Designing a nanobody against an Amphi-Trp domain-containing protein

The site on this Amphi-Trp domain-containing protein poses a mixed chemical problem. A helix lies beside a strand, and small or hydrophobic residues sit among charged ones, so a binder must cover nonpolar surface without stranding polar groups. All structures and outcomes here are computed, not measured.

Target: MVQRTTSAETLDRDAVAARLEGIAASLRSDDEFTVRVENKDITLRPTDSITFEVDVVEKQAVFRGDRETIKLELDWRPE

Starting nanobody: QVQLVESGGGLVQAGGSLRLSCAASGRTSSILAMGWFRQAPGKEREFVAAISWVSGSTYYADSVKGRFTISRDNAKNTVYLQMNSLKPEDTAVYYCAAITTALADYTSEEGYNYWGQGTQVTVSS

Folding the sequences together gives this model.
Amino acid sequence: MVQRTTSAETLDRDAVAARLEGIAASLRSDDEFTVRVENKDITLRPTDSITFEVDVVEKQAVFRGDRETIKLELDWRPE
Amino acid sequence: QVQLVESGGGLVQAGGSLRLSCAASGRTSSILAMGWFRQAPGKEREFVAAISWVSGSTYYADSVKGRFTISRDNAKNTVYLQMNSLKPEDTAVYYCAAITTALADYTSEEGYNYWGQGTQVTVSS
């Protein structure tokens, strides 16, 4: 069974940076932390080792314009 | 598990200054940001200012920019709100609040997990 909670926002650079800083601080401070996605608060318990995947996607489109994406994925197997 | 205690409220003449303090205790290592909100009689609670505990970046409501300054003292787990050039419209109960949830919006009250009891600020004309 797969449970998925997603959200999407358009934010300025400073707001995006604030979001990422919060995740980074949470990873350092406790063995569990809570994230807000949409209207839900979800508690996560990362293990000591975390798989960290980074994808950079560059799309070129003649009529739609170029697009650049960075994808970040953190996953672990809960204990 | 975070307790917040405000102090420094009071009565002041228009054009005057006040400094509010908010001391955090308990599980303070999980704090990502702290901020101030205010609620005037008959109005909804509104954002005033916030500071990131990660970067020190500050955020202000338009109505207070240039007059209020938020700052922190890491050693004391304390956030301050220096309020200058006070106006009668600044009269409100001021609440200290803290974010411990990642990805929360620092300028929206829904992002804040812990709240103080509030301190009254009254600005007379």

Numbering is sequential along each chain, and residues are the binder's unless marked as the target's. Each variant is made from and compared with the incumbent, the best design so far.

1. What follows from S to G at position 29, L to F at position 32 and Y to F at position 106? Result: The variant ranks worse. In the incumbent, S29 grazes the target's S29 and D30, L32 rests on target G22, and Y106 meets target A18. The variant cannot be placed reliably, so its contacts are unknown and no single edit can be blamed.

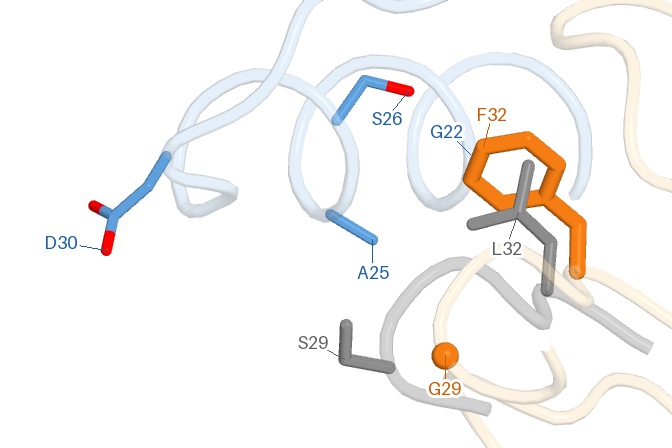
L to F at 32 and S to G at 29 near target G22, A25, S26 and D30, with old side chains gray, new ones orange and target residues blue. Here and below, any dashes link polar atoms that lie close in one sampled model; the text follows the consensus of the predictions, so the two can differ.

2. How do L to P at position 32, D to P at position 105 and Y to K at position 106 fare? Result: Predicted affinity is lower. The old residues lie along the target helix at G22, R19 and A18, respectively, while the new pose is uncertain. Proline restricts the backbone and could distort either CDR1 or CDR3.

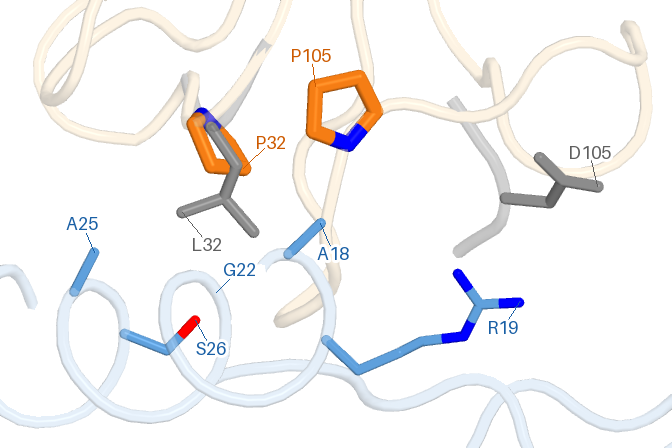
L to P at 32 and D to P at 105, overlaid on the earlier pose, near target A18, R19 and G22.

3. What about V to H at position 54 and S to K at position 55, in CDR2? Result: The pair is inferior by the score. V54 lies against target E21, and S55 hydrogen-bonds to it. Lysine might seem a natural partner for glutamate, but no dependable pose emerges, perhaps because the larger side chains fit poorly.

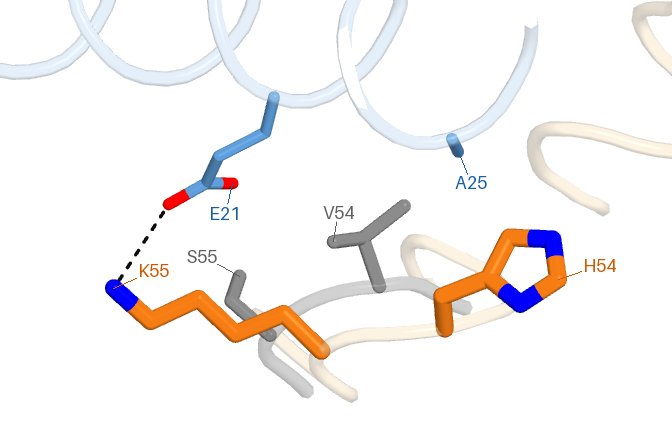
V to H at 54 and S to K at 55 near target E21 and A25.

4. How does CDR3 respond to A to F at position 104 and D to N at position 105? Result: The design ranks worse. Both original residues only brush target R19, and the variant's placement is unclear. Added bulk or the loss of a negative charge near arginine could be responsible.

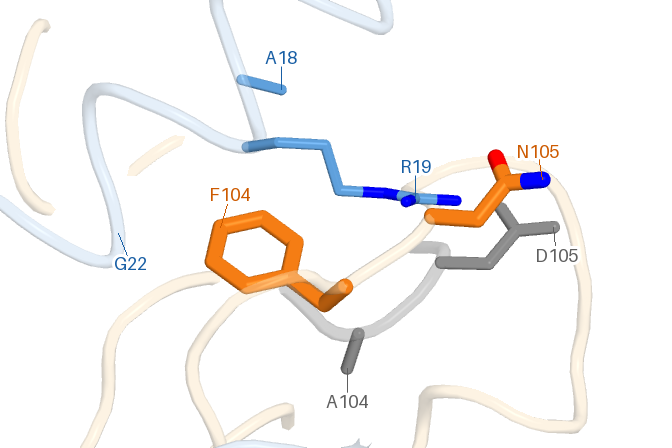
A to F at 104 and D to N at 105 near target A18, R19 and G22.

5. What comes of T to I at position 101 and E to P at position 110? Result: Predicted affinity is higher, and both edits enter the incumbent. Like the threonine, I101 lies across the target strand at T34, V35 and R36, and P110 retains the backbone hydrogen bond to target R36. Unchanged contacts do not explain the gain, though isoleucine may cover the strand better and proline may steady CDR3.

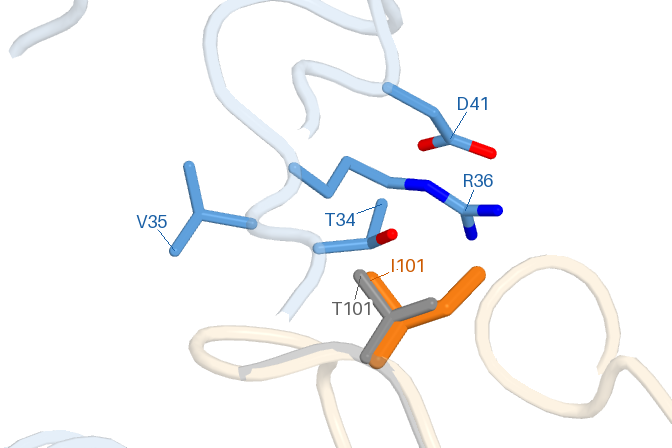
T to I at 101 near target T34, V35, R36 and D41.

6. What is the effect of L to S at position 32 with S to K at position 55? Result: This variant ranks far worse. The edits replace the leucine over target G22 and the serine bonded to target E21, and the model finds no convincing arrangement. Glycine leaves the helix surface exposed, and serine may be too small and polar to cover it.

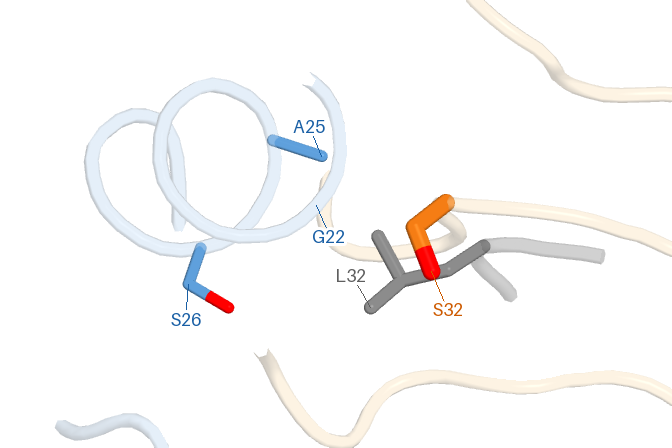
L to S at 32 near target G22, A25 and S26.

7. How do R to N at position 27, S to F at position 55 and Y to W at position 106 compare? Result: They are inferior by the score. R27's salt bridge to target D30 disappears, and F55 trades a hydrogen bond to target E21 for packing against target E21, A24 and A25. W106 meets target A18 more fully, and S52 now bonds to target E21. L32 and V54 shift from target G22 and E21 to target A25. The new contacts apparently fail to repay the losses.

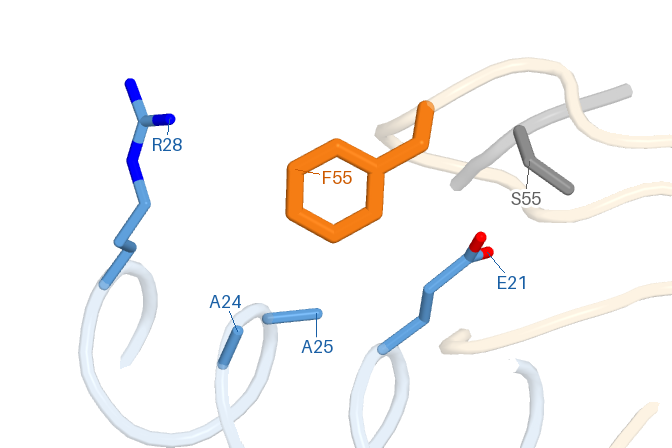
S to F at 55 near target E21, A24, A25 and R28.

8. What happens with R to L at position 27 and Y to R at position 106? Result: Predicted affinity is lower. R106 reaches target A18 and hydrogen-bonds to its backbone, where tyrosine made only glancing contact. However, L27 cannot form the salt bridge to target D30, and V54 leaves target E21. Either loss may outweigh the new bond.

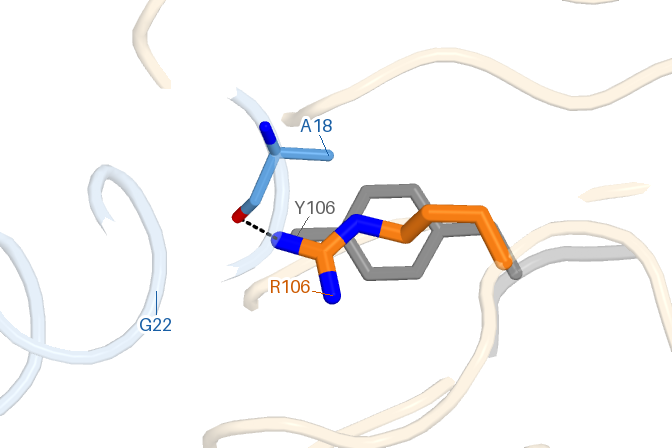
Y to R at 106 near target A18 and G22.

9. Where do S to R at position 55 and I to F at position 101 lead? Result: The variant is far inferior by the score. S55 bonds to target E21 and I101 covers the target strand, but their replacements yield no trustworthy pose. Both are larger, so crowding is plausible at either site.

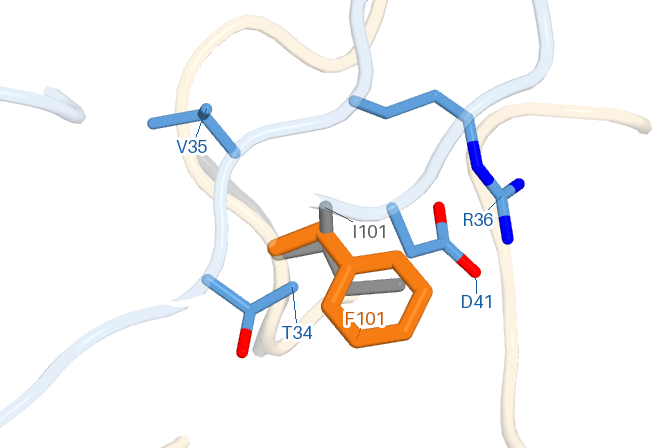
I to F at 101 near target T34, V35, R36 and D41.

10. What do D to Y at position 105 and Y to W at position 106 bring? Result: The design ranks far worse. The old residues skim the target helix at A18, R19 and G22, and the new binding mode is unresolved. W106 allows a defined pose in variant 7, so suspicion falls on Y105 or on the two rings together.

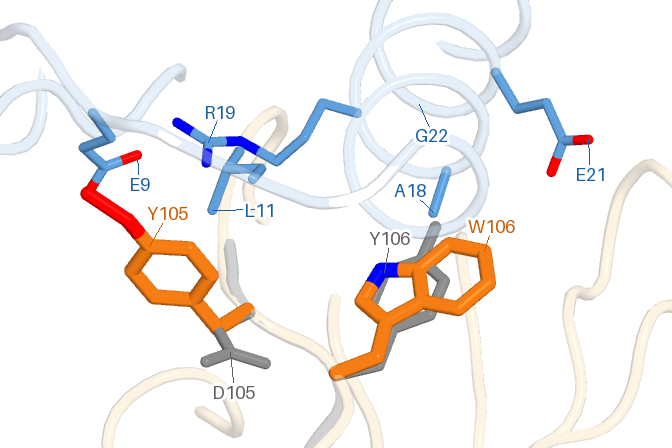
D to Y at 105 and Y to W at 106 near target A18, R19, E21 and G22.

11. How about A to N at position 102 and A to T at position 104? Result: Predicted affinity is far higher, and both edits are carried forward. N102 keeps alanine's backbone hydrogen bonds to target T34 and R36 and its contact with target V35. It also fits against target G22 and I23, and hydrogen-bonds to target S26 and the backbone of target I23. Its amide, both donor and acceptor, seems well suited to linking helix and strand.

T104, where alanine only grazed target R19, rests on target R36 and takes over from L103 a backbone hydrogen bond to target R19. L103 gains contact with target V35, and V54 with target A25. The two edits' shares cannot be separated.

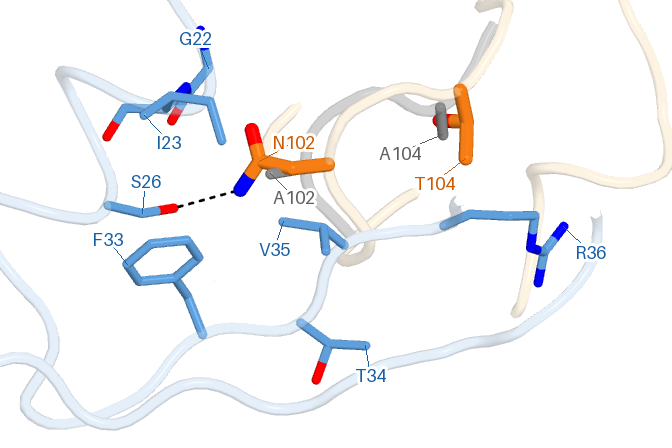
A to N at 102 and A to T at 104 near target G22, I23, S26 and T34 to R36.

12. What follows from L to N at position 32 and P to V at position 110? Result: By the score, this pair is far inferior. L32 covers target G22 and P110 bonds through its backbone to target R36, whereas the variant's pose is doubtful. Lost hydrophobic cover or a looser CDR3 could account for this.

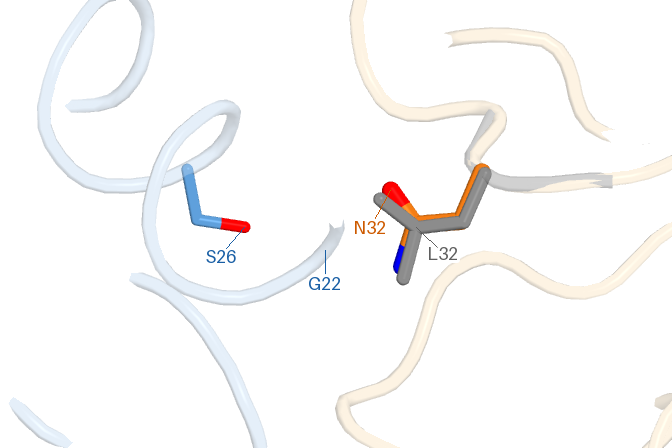
L to N at 32, overlaid on the earlier pose, near target G22 and S26.

13. How do T to W at position 104 and P to W at position 110 fare? Result: Predicted affinity is far lower. T104 and P110 make backbone hydrogen bonds to target R19 and R36, respectively, and the variant cannot be positioned with confidence. Bulky indole rings may keep the loop from approaching closely enough.

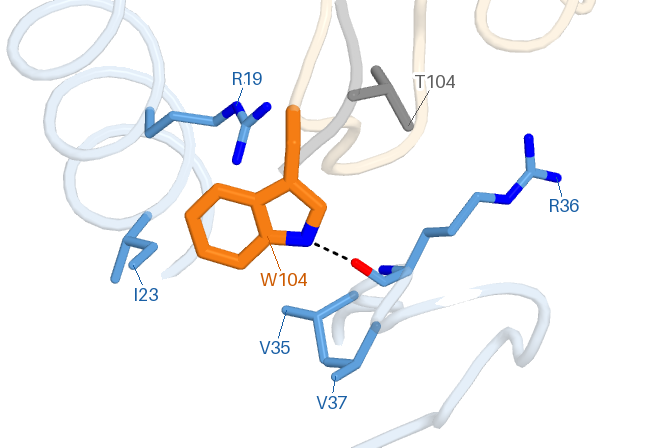
T to W at 104 near target R19, I23, V35, R36 and V37.

14. What comes of S to Y at position 55, N to Y at position 102 and L to A at position 103? Result: The variant ranks far worse, with no reliable pose. S55 by now only brushes target E21, but N102 links helix and strand, and L103 sits against target R19, I23 and V35. Tyrosine probably cannot reproduce the amide's bonds, and alanine offers much less hydrophobic surface than leucine.

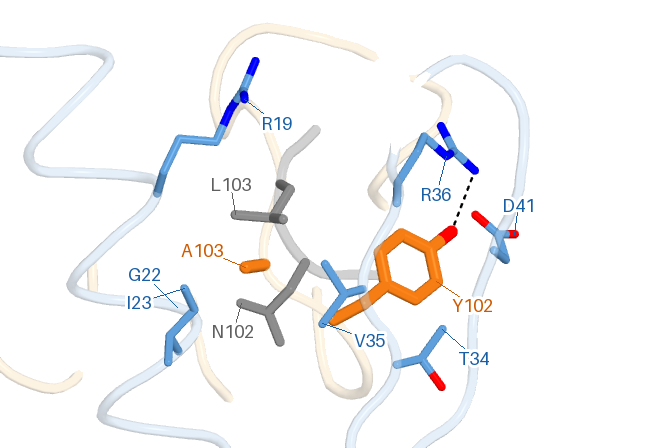
N to Y at 102 and L to A at 103 near target R19, G22, I23 and T34 to R36.

15. What is the effect of S to T at position 30 and I to T at position 101? Result: Predicted affinity is far lower. T101 touches the same strand residues as isoleucine, but position 30 loses its faint contact with target D30, and L32 leaves target G22. Together with variant 5, this suggests a preference for isoleucine at 101, although neither variant isolates it.

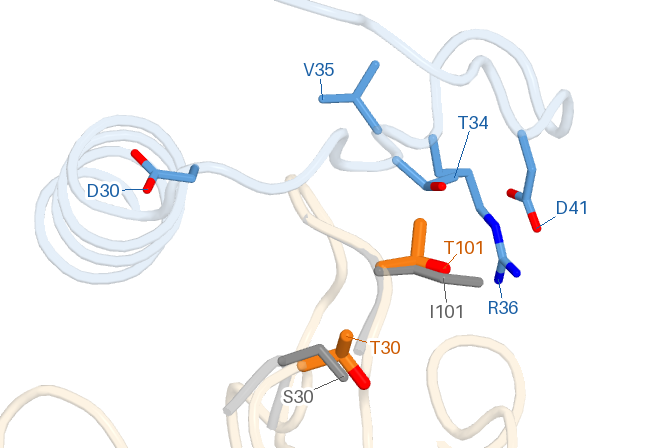
S to T at 30 and I to T at 101 near target D30 and T34 to R36.

16. How do R to I at position 27, S to P at position 29 and G to S at position 111 compare? Result: The variant is superior by the score and becomes the incumbent. R27's salt bridge has already faded to a light touch on target D30 and E32, and S29 is similarly peripheral. Neither replacement keeps a lasting contact, while S111, like glycine, only skims target R36. However, S30 gains a hydrogen bond to target D30, possibly because CDR1 is reshaped.

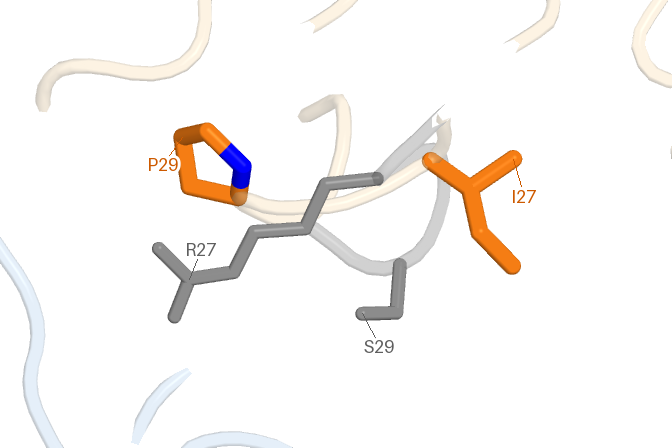
R to I at 27 and S to P at 29, with the earlier binder overlaid on the variant's pose and no target residue near enough to draw.

17. What happens with L to Q at position 32 and D to E at position 105? Result: The design ranks far worse. Q32 still touches target G22 and adds hydrogen bonds to its backbone and to target S26, but N102 loses contact with target G22. E105, like aspartate, stays marginal, grazing target R19 and now target L11. Glutamine may intrude on a spot that N102 already serves.

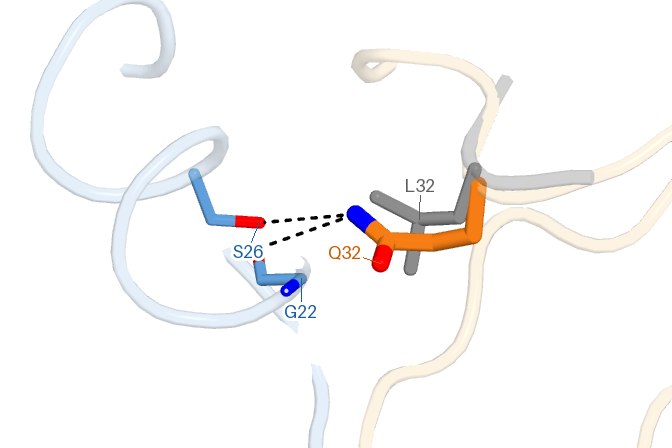
L to Q at 32 near target G22 and S26.

The best design overall is variant 16, which carries the edits of variants 5, 11 and 16. It ranks far better than the start, and its interface is predicted with confidence.

Final nanobody: QVQLVESGGGLVQAGGSLRLSCAASGITPSILAMGWFRQAPGKEREFVAAISWVSGSTYYADSVKGRFTISRDNAKNTVYLQMNSLKPEDTAVYYCAAITINLTDYTSEPSYNYWGQGTQVTVSS

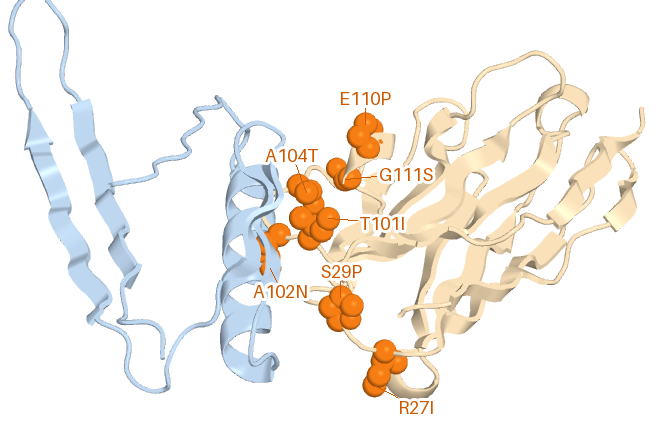
The final complex, with the target pale blue, the binder pale orange and side chains that differ from the start as orange spheres.

The predictions favor a CDR3 that pairs its backbone with the target strand while reaching across to the helix. They favor isoleucine at 101 over target T34 to R36, a compact amide at 102 for target S26 and the I23 backbone, and leucine at 103 against target R19, I23 and V35. Threonine at 104 and proline at 110 accompany backbone bonds to target R19 and R36. Around this core, they favor leucine at 32 over target G22, valine at 54 against target E21, and serine at 30 for target D30.

Because edits always come in groups, these preferences are inferences. The predictions argue against aromatic rings at 101, 102 and 104, larger residues at 55, and replacing L32, D105 or Y106, even when a replacement adds hydrogen bonds.